# Editing a minibinder against a CR-type domain-containing protein

The target is a CR-type domain-containing protein from Chromobacterium.

Target sequence: MEIINLQQFCASQKDDRAYLQKPFHLDGKTYATNGHILVEVNGVEHAAAAADESVIDMLRSILSHLPDKEYQPLPPGLPAVERVECKACGGKGDRRACPSCNGHGVFKHHGYDYACTPCDGVGHIKSACHYCNAIGSVDGAPVRIGRLLFNGRYVAMIASLPNAKISTASTFDVAGFTFQGGRGALMPRRY

Starting binder: MKIPGDFASGEEQMKAMKEIGKMNAEEKKQLLIENVEGAEEILNAFLKTDDEEKKREYFRQLSSGESIYFMLVIRLLTDLEKEAKEEKKNQ

Structure prediction before any mutation:
Amino acid sequence: MEIINLQQFCASQKDDRAYLQKPFHLDGKTYATNGHILVEVNGVEHAAAAADESVIDMLRSILSHLPDKEYQPLPPGLPAVERVECKACGGKGDRRACPSCNGHGVFKHHGYDYACTPCDGVGHIKSACHYCNAIGSVDGAPVRIGRLLFNGRYVAMIASLPNAKISTASTFDVAGFTFQGGRGALMPRRY
Amino acid sequence: MKIPGDFASGEEQMKAMKEIGKMNAEEKKQLLIENVEGAEEILNAFLKTDDEEKKREYFRQLSSGESIYFMLVIRLLTDLEKEAKEEKKNQ
């Protein structure tokens, strides 16, 4: 039986929320998430770290609200996915212009340059955009399933799971999905 | 407490999630009211209606903006469901 690659559901290392960077385990199951998609598999023999205390109740609350009905195969003919600039961070990903110097890195006084101390003269500071997982880009073409729009990359990832099915019959604008060996949650695009 | 904004560090967001997890239902409700305009009225309408489309719209209004608001609302509703179960058990 093919083992599911859980790392593909995790965030990039540039995302500063550490629990999203690697799979973790809780209650005999293994989870992977980047904050937009969550996968739960039954029993994983890899050395995954225990779930961080700060996320346990949140995880259980999300799972308790997944739809229990109207699971259907994913739609065929998924569109090609193009990457576009993330509007939330303007393509910056894990940086933003230093607010002290407005991105210049220096202050000018009578023709002399003085380095901006808060950014050490660089002109930017680290600031991870959580909407794009600090990458700076998102999928450009959404996929509609029921009443909700989703990133096509995530839909394609779900469609590649064995016997995958999806339901949008949730009160909370969260899709549930099932597959041979587990289940998961998918957040819609919110704009 | 204030809910962390868009540019808060991952550490600040994880700390906030931990603090919300320690709150009871009333504390979570009060936090939501302090941070989302009109939240008390919207939450009450959500709890009162049987119309699924209206429930979805009210949830969208309560959870708009940041993923931490989504987490707060989901956890609050989980608590309220538990309390409703306990009240029925005692009837």

Every structure and outcome here reflects a computer prediction of the interface, and none is a laboratory measurement.

## 1. Lys18Tyr

Binder Lys18, in helix 1, rests against target Ser54. Does Lys18Tyr make a weaker binder?

Yes, predicted binding is weaker. The tyrosine finds no lasting contact, so the flexible, charged lysine probably suits this polar spot better. The starting binder remains the working design.

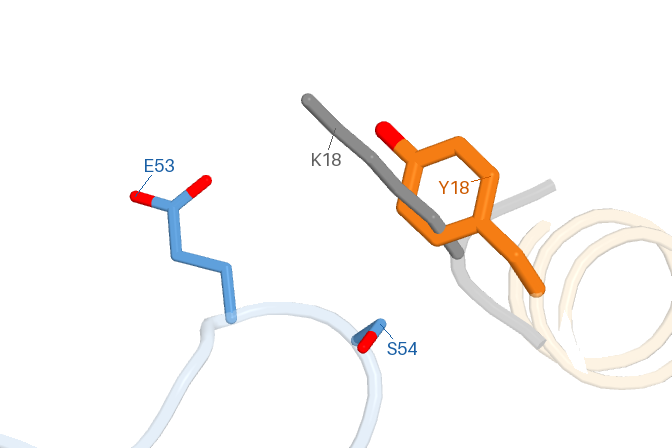
Lys18Tyr beside target Glu53 and Ser54, with the old side chain gray, the new one orange and target residues blue. Each close-up shows one of several predicted models, with close polar atoms joined by dashes; the discussion ignores those that don't recur across predictions.

## 2. Glu66Val

Binder Glu66, in a loop, only grazes target Tyr131. How does Glu66Val alter the interaction?

The predicted interaction is greatly diminished, and the edit is dropped. The mutant cannot be placed reliably on the target, a loss that the faint original contact does not explain.

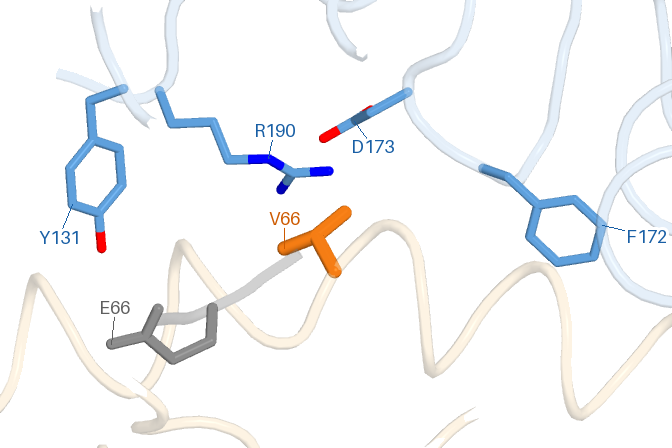
Glu66Val laid onto the working design's pose, near target Tyr131, Phe172, Asp173 and Arg190.

## 3. Phe46Asp, Lys55His and Arg60Ile

Binder Phe46, in helix 3, lies against target Thr171 and Phe172. In binder helix 4, Lys55 touches target Thr171, while Arg60 forms a salt bridge with target Asp173 near the like-charged Arg147. Do Phe46Asp, Lys55His and Arg60Ile affect binding?

They seem to: predicted binding weakens sharply, and none is kept. No dependable binding arrangement emerges. Losing aromatic packing or the salt bridge could be responsible, but the effects cannot be separated.

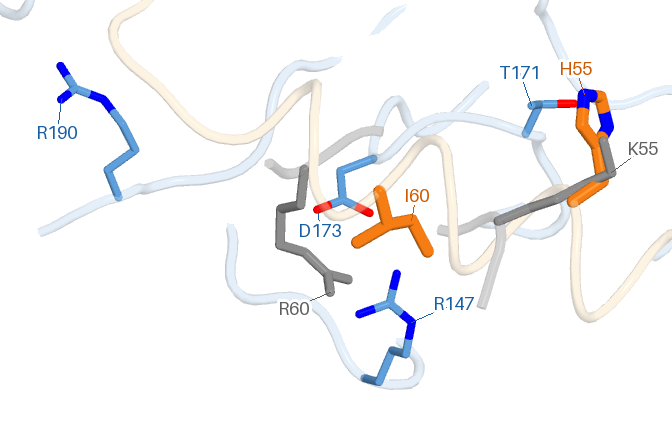
Arg60Ile and Lys55His with target Arg147, Thr171, Asp173 and Arg190.

## 4. Ala8Ile

Binder Ala8, in the N-terminal loop, brushes target His130. Does Ala8Ile weaken binding?

Yes, binding is expected to weaken, so alanine stays. The isoleucine skims target Ser127 and Ala128 instead, suggesting that extra bulk shifts the loop without finding a pocket.

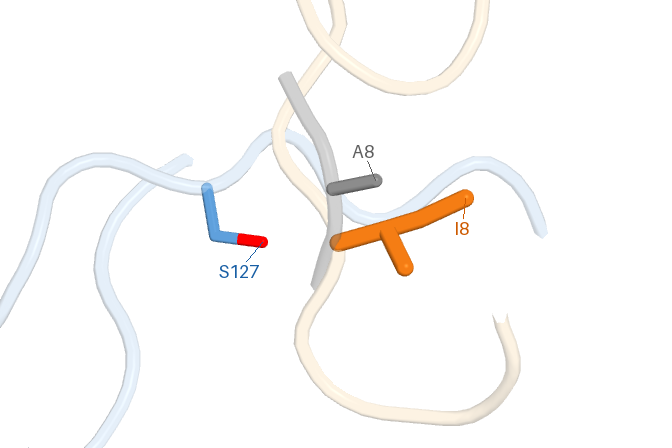
Ala8Ile beside target Ser127.

## 5. Phe70Trp, Met71Gly and Arg75Tyr

In binder helix 5, Phe70 contacts target Val174 and Met187, and Met71 contacts target Met58 and Ile62. Binder Arg75 lies along target Asp57 and Met58, forming a salt bridge with the aspartate. How do Phe70Trp, Met71Gly and Arg75Tyr alter the interaction?

The predicted interaction is enhanced, and this mutant becomes the working design. Trp70 spreads over target Asp173, Met187, Pro188 and Arg190. Gly71 hardly reaches target Met58, and Tyr75 keeps the arginine's packing partners without the salt bridge.

Elsewhere, binder Met17 gains target Val55 and Met58, and the backbones of binder Asp6 and target His130 form a hydrogen bond, while some contacts with target Thr171 and His65 disappear. A broader ring beside a smaller neighbor may let the binder settle differently, though no single edit can take the credit.

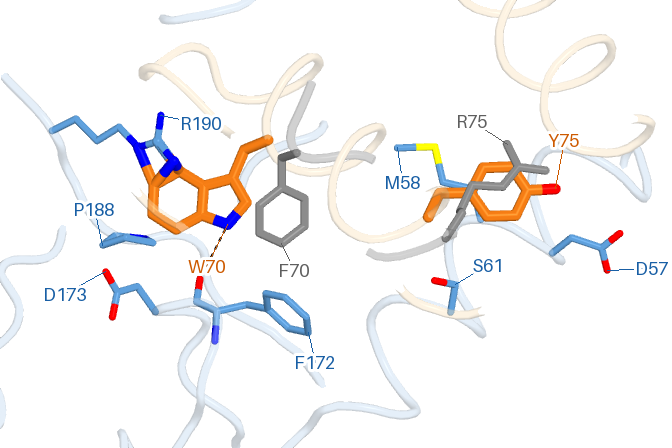
Phe70Trp and Arg75Tyr with target Asp57, Met58, Asp173, Pro188 and Arg190.

## 6. Phe7Ile, Ala8Leu and Tyr75Phe

Binder loop residue Phe7 sits against target Cys89, Arg96 and Cys129. Binder Ala8 grazes target His130, and binder Tyr75 covers target Asp57 and Met58. Do Phe7Ile, Ala8Leu and Tyr75Phe make a weaker binder?

Yes, the prediction is weaker, and all are discarded. Ile7 has no steady partner, Leu8 adds no contact, and Phe75 retains only target Asp57. Binder Asp6 and Gln13 lose hydrogen bonds to target His130, so a disturbed loop may contribute.

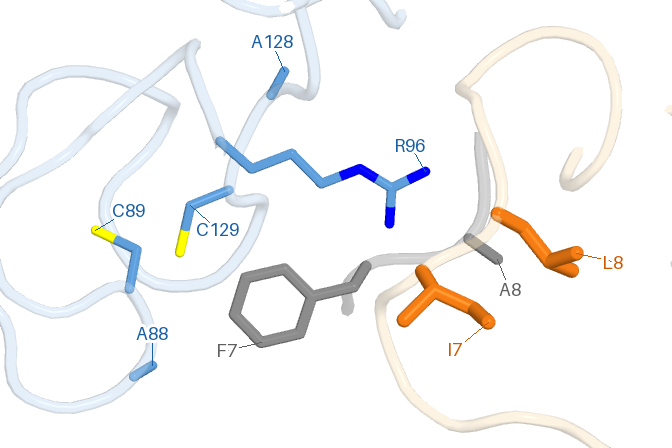
Phe7Ile and Ala8Leu with target Cys89, Arg96 and Cys129.

## 7. Gly71Phe

Binder Gly71, in helix 5, scarcely meets target Met58. What does Gly71Phe do to the interaction?

The modelled interaction is diminished, so glycine stays. The ring reaches target Gly35, Met58, Ile62 and Met187, but binder Met14 loses target Val55. Filling this space may keep helix 1 from seating as well.

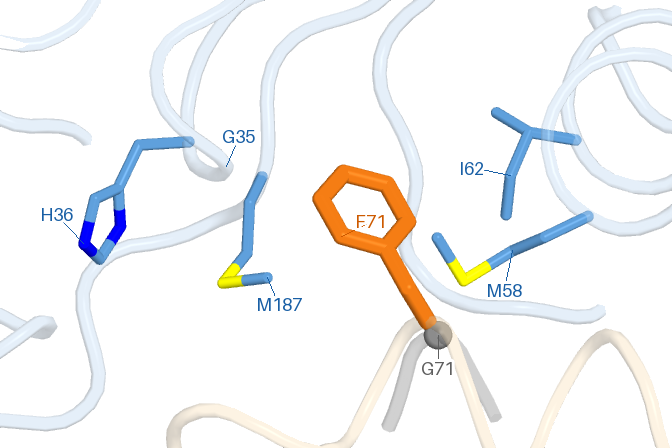
Gly71Phe among target Gly35, His36, Met58, Ile62 and Met187.

## 8. Lys55Asp, Arg56Ala and Ile68Val

Binder Lys55 and Arg56, in helix 4, touch target Thr171. Arg56 also lies against target Arg147 and hydrogen-bonds to the target's Ser170 backbone. Binder Ile68, in helix 5, brushes target Met58. Do Lys55Asp, Arg56Ala and Ile68Val affect binding?

Apparently so: computed binding is far weaker, and the edits are dropped. The mutant has no trustworthy placement. Shortening the helix 4 side chains plausibly loosens their hold, although no edit is isolated.

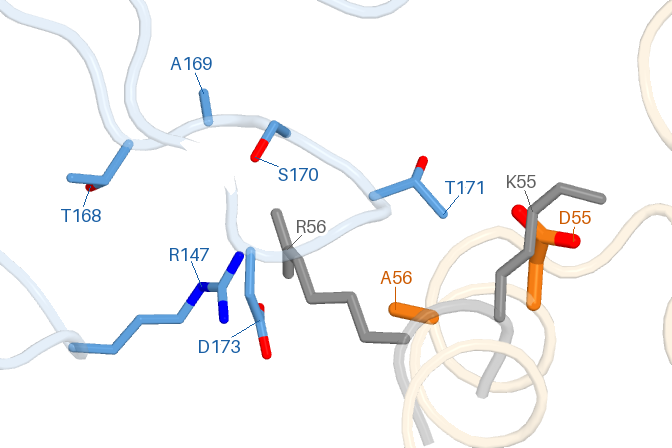
Arg56Ala and Lys55Asp laid onto the working design's pose, near target Arg147, Ser170 and Thr171.

## 9. Phe7Trp

Binder Phe7 leans on target Cys89, Arg96 and Cys129. Does Phe7Trp weaken binding?

No, predicted binding is about equivalent, and the working design stands. Trp7 loses that packing but hydrogen-bonds through its backbone to target Arg96, perhaps an even trade.

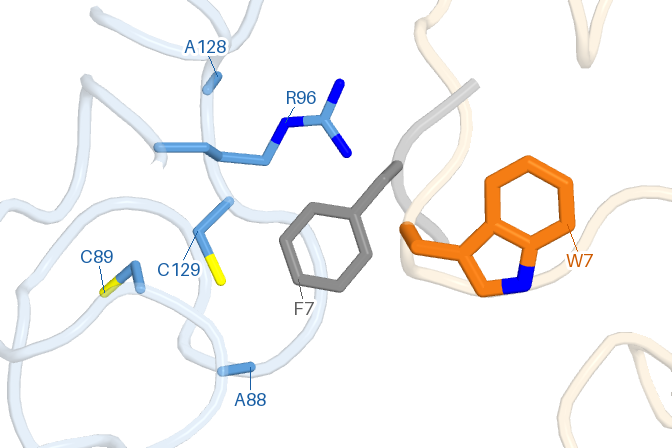
Phe7Trp with target Cys89, Arg96 and Cys129.

## 10. Arg56Gln

Binder Arg56 contacts target Ser170 and Thr171 while lying against the target's positive Arg147. How does Arg56Gln alter the interaction?

The predicted interaction is diminished, so arginine stays. Glutamine keeps the Ser170 and Thr171 contacts and replaces the pairing of like charges with a hydrogen bond to target Arg147. These seemingly favorable contacts leave the result unexplained.

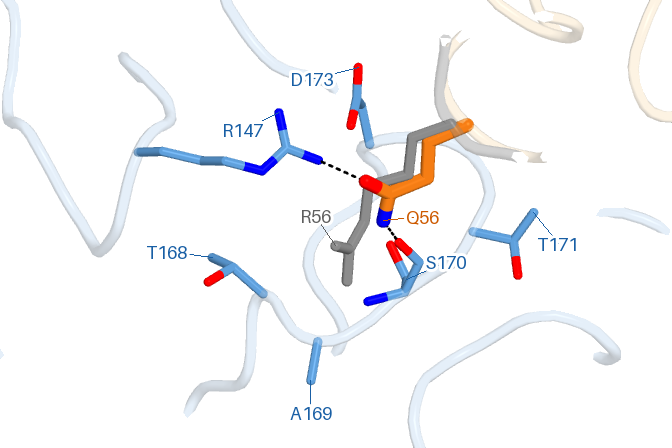
Arg56Gln with target Arg147, Ser170, Thr171 and Asp173.

## 11. Lys18Arg, Leu77Glu and Thr78Asn

Binder Lys18 now forms a salt bridge with target Asp52 and touches target Ser54. In binder helix 5, Leu77 rests on target Phe172, and Thr78 hydrogen-bonds to target Ser61 and His65. Do Lys18Arg, Leu77Glu and Thr78Asn affect binding?

They seem to: expected binding falls steeply, and none is carried forward. No convincing complex forms. Placing a charge against the target's hydrophobic Phe172 is one possible cause among these edits.

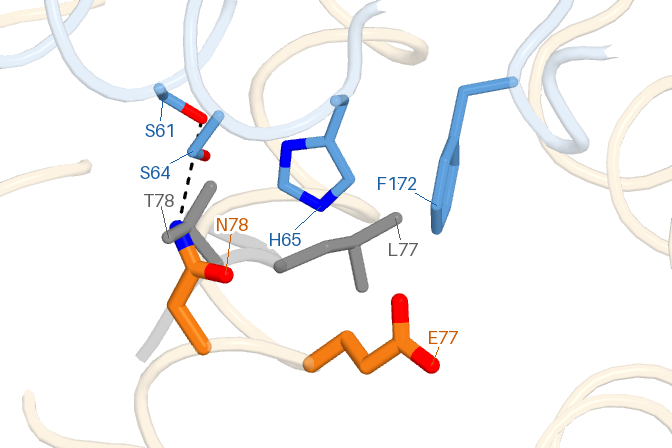
Thr78Asn and Leu77Glu with target Ser61, Ser64, His65 and Phe172.

## 12. Thr78Ile

Binder Thr78 shares hydrogen bonds with target Ser61 and His65. Does Thr78Ile make a weaker binder?

Yes, it is predicted to, so threonine stays. Isoleucine nestles among target Ser61, Ile62, His65 and Phe172, while binder Tyr75 swaps target Asp57 for Ser61. The added packing apparently cannot replace the hydroxyl's bonds.

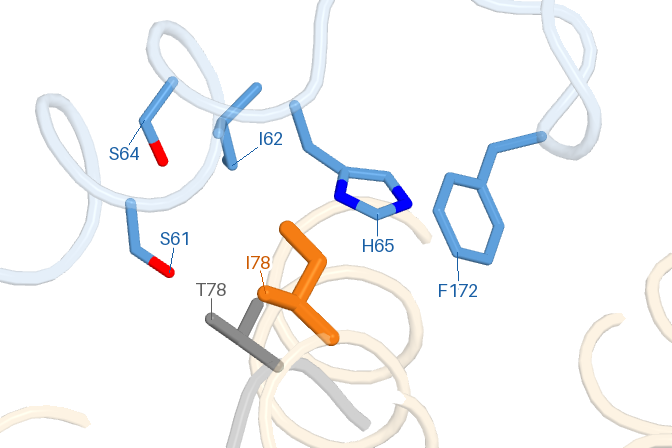
Thr78Ile with target Ser61, Ile62, His65 and Phe172.

## 13. Phe59Tyr, Tyr75Phe and Leu77Ile

Binder Phe59, in helix 4, and Leu77 both press on target Phe172, while binder Tyr75 covers target Asp57 and Met58. How do Phe59Tyr, Tyr75Phe and Leu77Ile alter the interaction?

The computed interaction is greatly diminished, and the edits are discarded. All three positions keep their partners. Tyr59 adds target Asp173 and a hydrogen bond to the target's Phe172 backbone, and Phe75 adds target Ser61. However, binder Asp6, Met14 and Met17 lose contacts with target His130, Asp52 and Tyr19, respectively, so the local gains may come at the expense of distant fit.

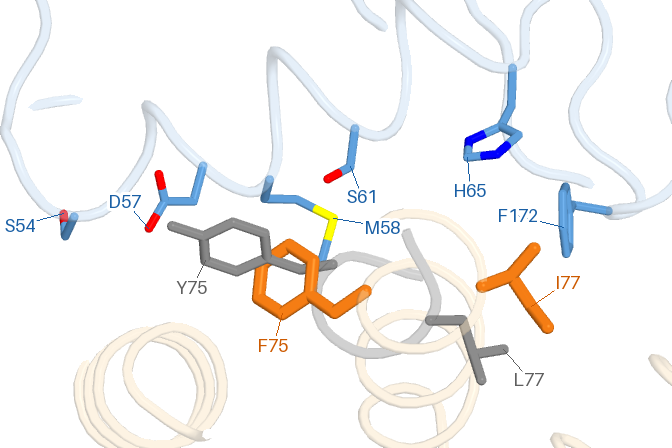
Tyr75Phe and Leu77Ile with target Asp57, Met58, Ser61 and Phe172.

## 14. Phe7Asp

Binder Phe7 still lies against target Cys89, Arg96 and Cys129. Does Phe7Asp affect binding?

It seems to: predicted binding improves, and this mutant becomes the working design. The Asp7 backbone hydrogen-bonds to target Arg96. Binder Ala8, Gln13 and Ser67 gain hydrogen bonds to target His130, Arg17 and His36, respectively, though binder Asp6 loses its bond to the His130 backbone.

Tryptophan also bonds to target Arg96 through its backbone, with no net gain. Aspartate's advantage may therefore lie in its small size or its negative charge near that arginine.

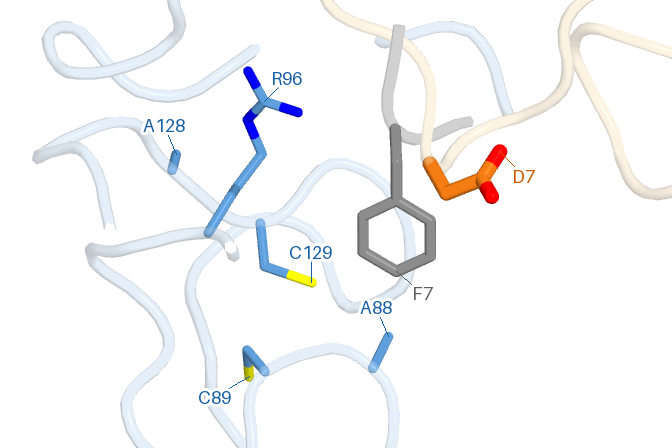
Phe7Asp with target Cys89, Arg96 and Cys129.

## 15. Met17Ala

Binder Met17, in helix 1, fits against target Tyr19, Val55 and Met58. Does Met17Ala weaken binding?

Yes, predicted binding is far weaker, so methionine stays. Alanine merely skims target Ser54, and contacts with target His130, Arg96 and His36 are lost elsewhere. The long hydrophobic side chain probably anchors helix 1.

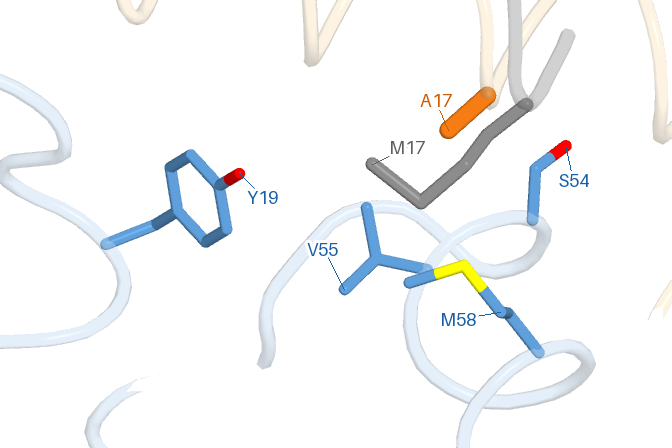
Met17Ala with target Tyr19, Ser54, Val55 and Met58.

## 16. Gln13Met

Binder Gln13, in helix 1, hydrogen-bonds to target Arg17 and His130. How does Gln13Met alter the interaction?

The modelled interaction is much diminished, so glutamine stays. Methionine only brushes target Tyr19, and binder Asp6, Asp7 and Met14 lose contacts, although helix 5 gains hydrogen bonds. The amide likely ties two target loops together in a way methionine cannot.

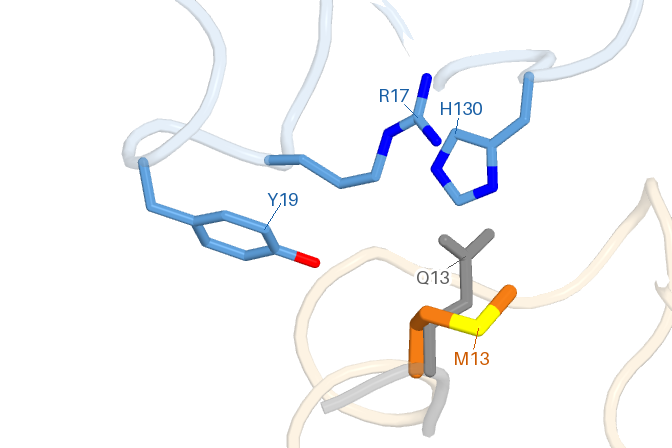
Gln13Met with target Arg17, Tyr19 and His130.

## 17. Phe59Tyr

Binder Phe59 rests on target Phe172. Does Phe59Tyr alone affect binding?

It appears to: predicted binding weakens greatly, and the edit is dropped. Tyrosine touches target Phe172 and Asp173, but binder Asp6, Asp7 and Gln13 lose contacts. As may also happen in mutant 13, accommodating the hydroxyl could shift the whole binder.

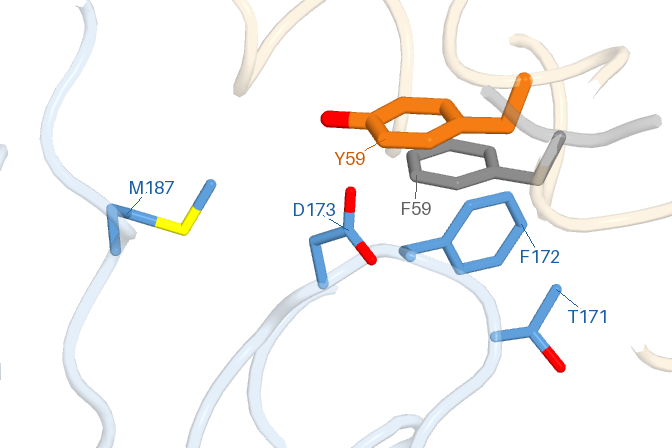
Phe59Tyr with target Thr171, Phe172, Asp173 and Met187.

## 18. Asp6Glu, Ala8Tyr and Ser9Asp

Binder loop residues Asp6 and Ala8 hydrogen-bond through their backbones to target His130. Binder Ser9 grazes target Asp16, Arg96, Pro99 and His130. Do Asp6Glu, Ala8Tyr and Ser9Asp make a weaker binder?

Yes, weaker binding is predicted, and none is kept. Glu6 and Tyr8 make only glancing contacts, Asp9 sits near target Asp16, and hydrogen bonds to target Arg17, Arg96 and Arg190 are lost. Both bulk and charge repulsion could unsettle the loop.

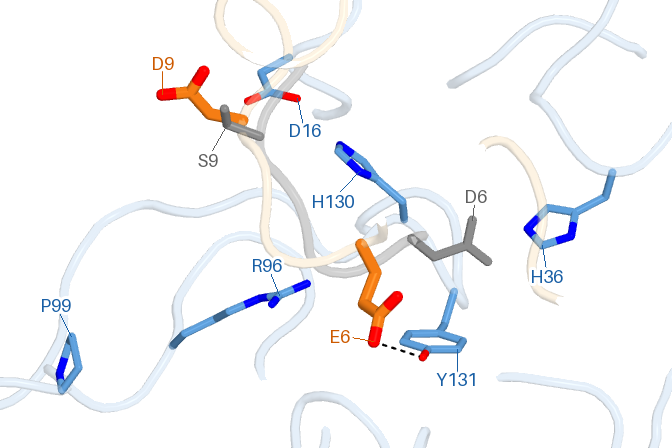
Asp6Glu and Ser9Asp with target Asp16, Arg96, His130 and Tyr131.

## What this target wants from a binder

The best design carries Phe7Asp, Phe70Trp, Met71Gly and Arg75Tyr. It is predicted to bind far better than the start, with a confidently modelled interface.

Final binder: MKIPGDDASGEEQMKAMKEIGKMNAEEKKQLLIENVEGAEEILNAFLKTDDEEKKREYFRQLSSGESIYWGLVIYLLTDLEKEAKEEKKNQ

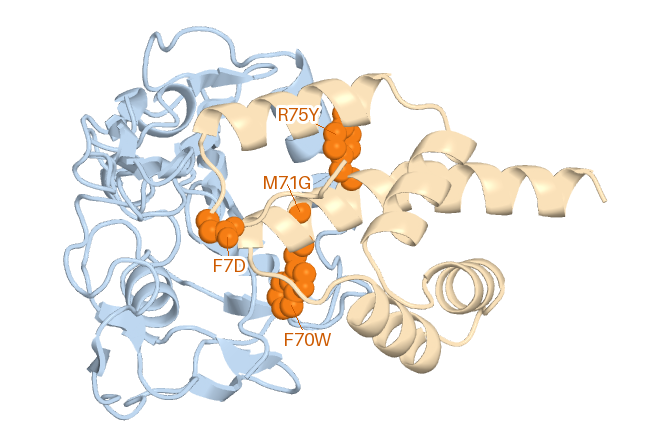
The final complex, with the target pale blue, the binder pale orange and side chains that differ from the start as orange spheres.

In the binder's N-terminal loop, the predictions favor Asp7 and a small Ala8, with the backbone bonding to target Arg96 and His130. In helix 1, they favor Gln13's amide between target Arg17 and His130, hydrophobic Met14 and Met17 on target Tyr19 and Val55, and positive Lys18 beside target Asp52.

Target Phe172 is met by hydrophobic binder residues Phe46, Phe59, Ile74 and Leu77. Nearby, binder Arg56 bonds to the target's Ser170 backbone, and binder Arg60 pairs with target Asp173. In helix 5, the predictions favor Trp70, Gly71 and Tyr75 as a set, plus Thr78's hydroxyl toward target His65.

They disfavor bulk at binder positions 8 and 71, tyrosine at 18 or 59, shortening Met17 or Arg56, and hydrophobic replacements for Gln13, Glu66 or Thr78. Extra contacts at an edited position often come with losses elsewhere, so each edit is best judged across the whole interface.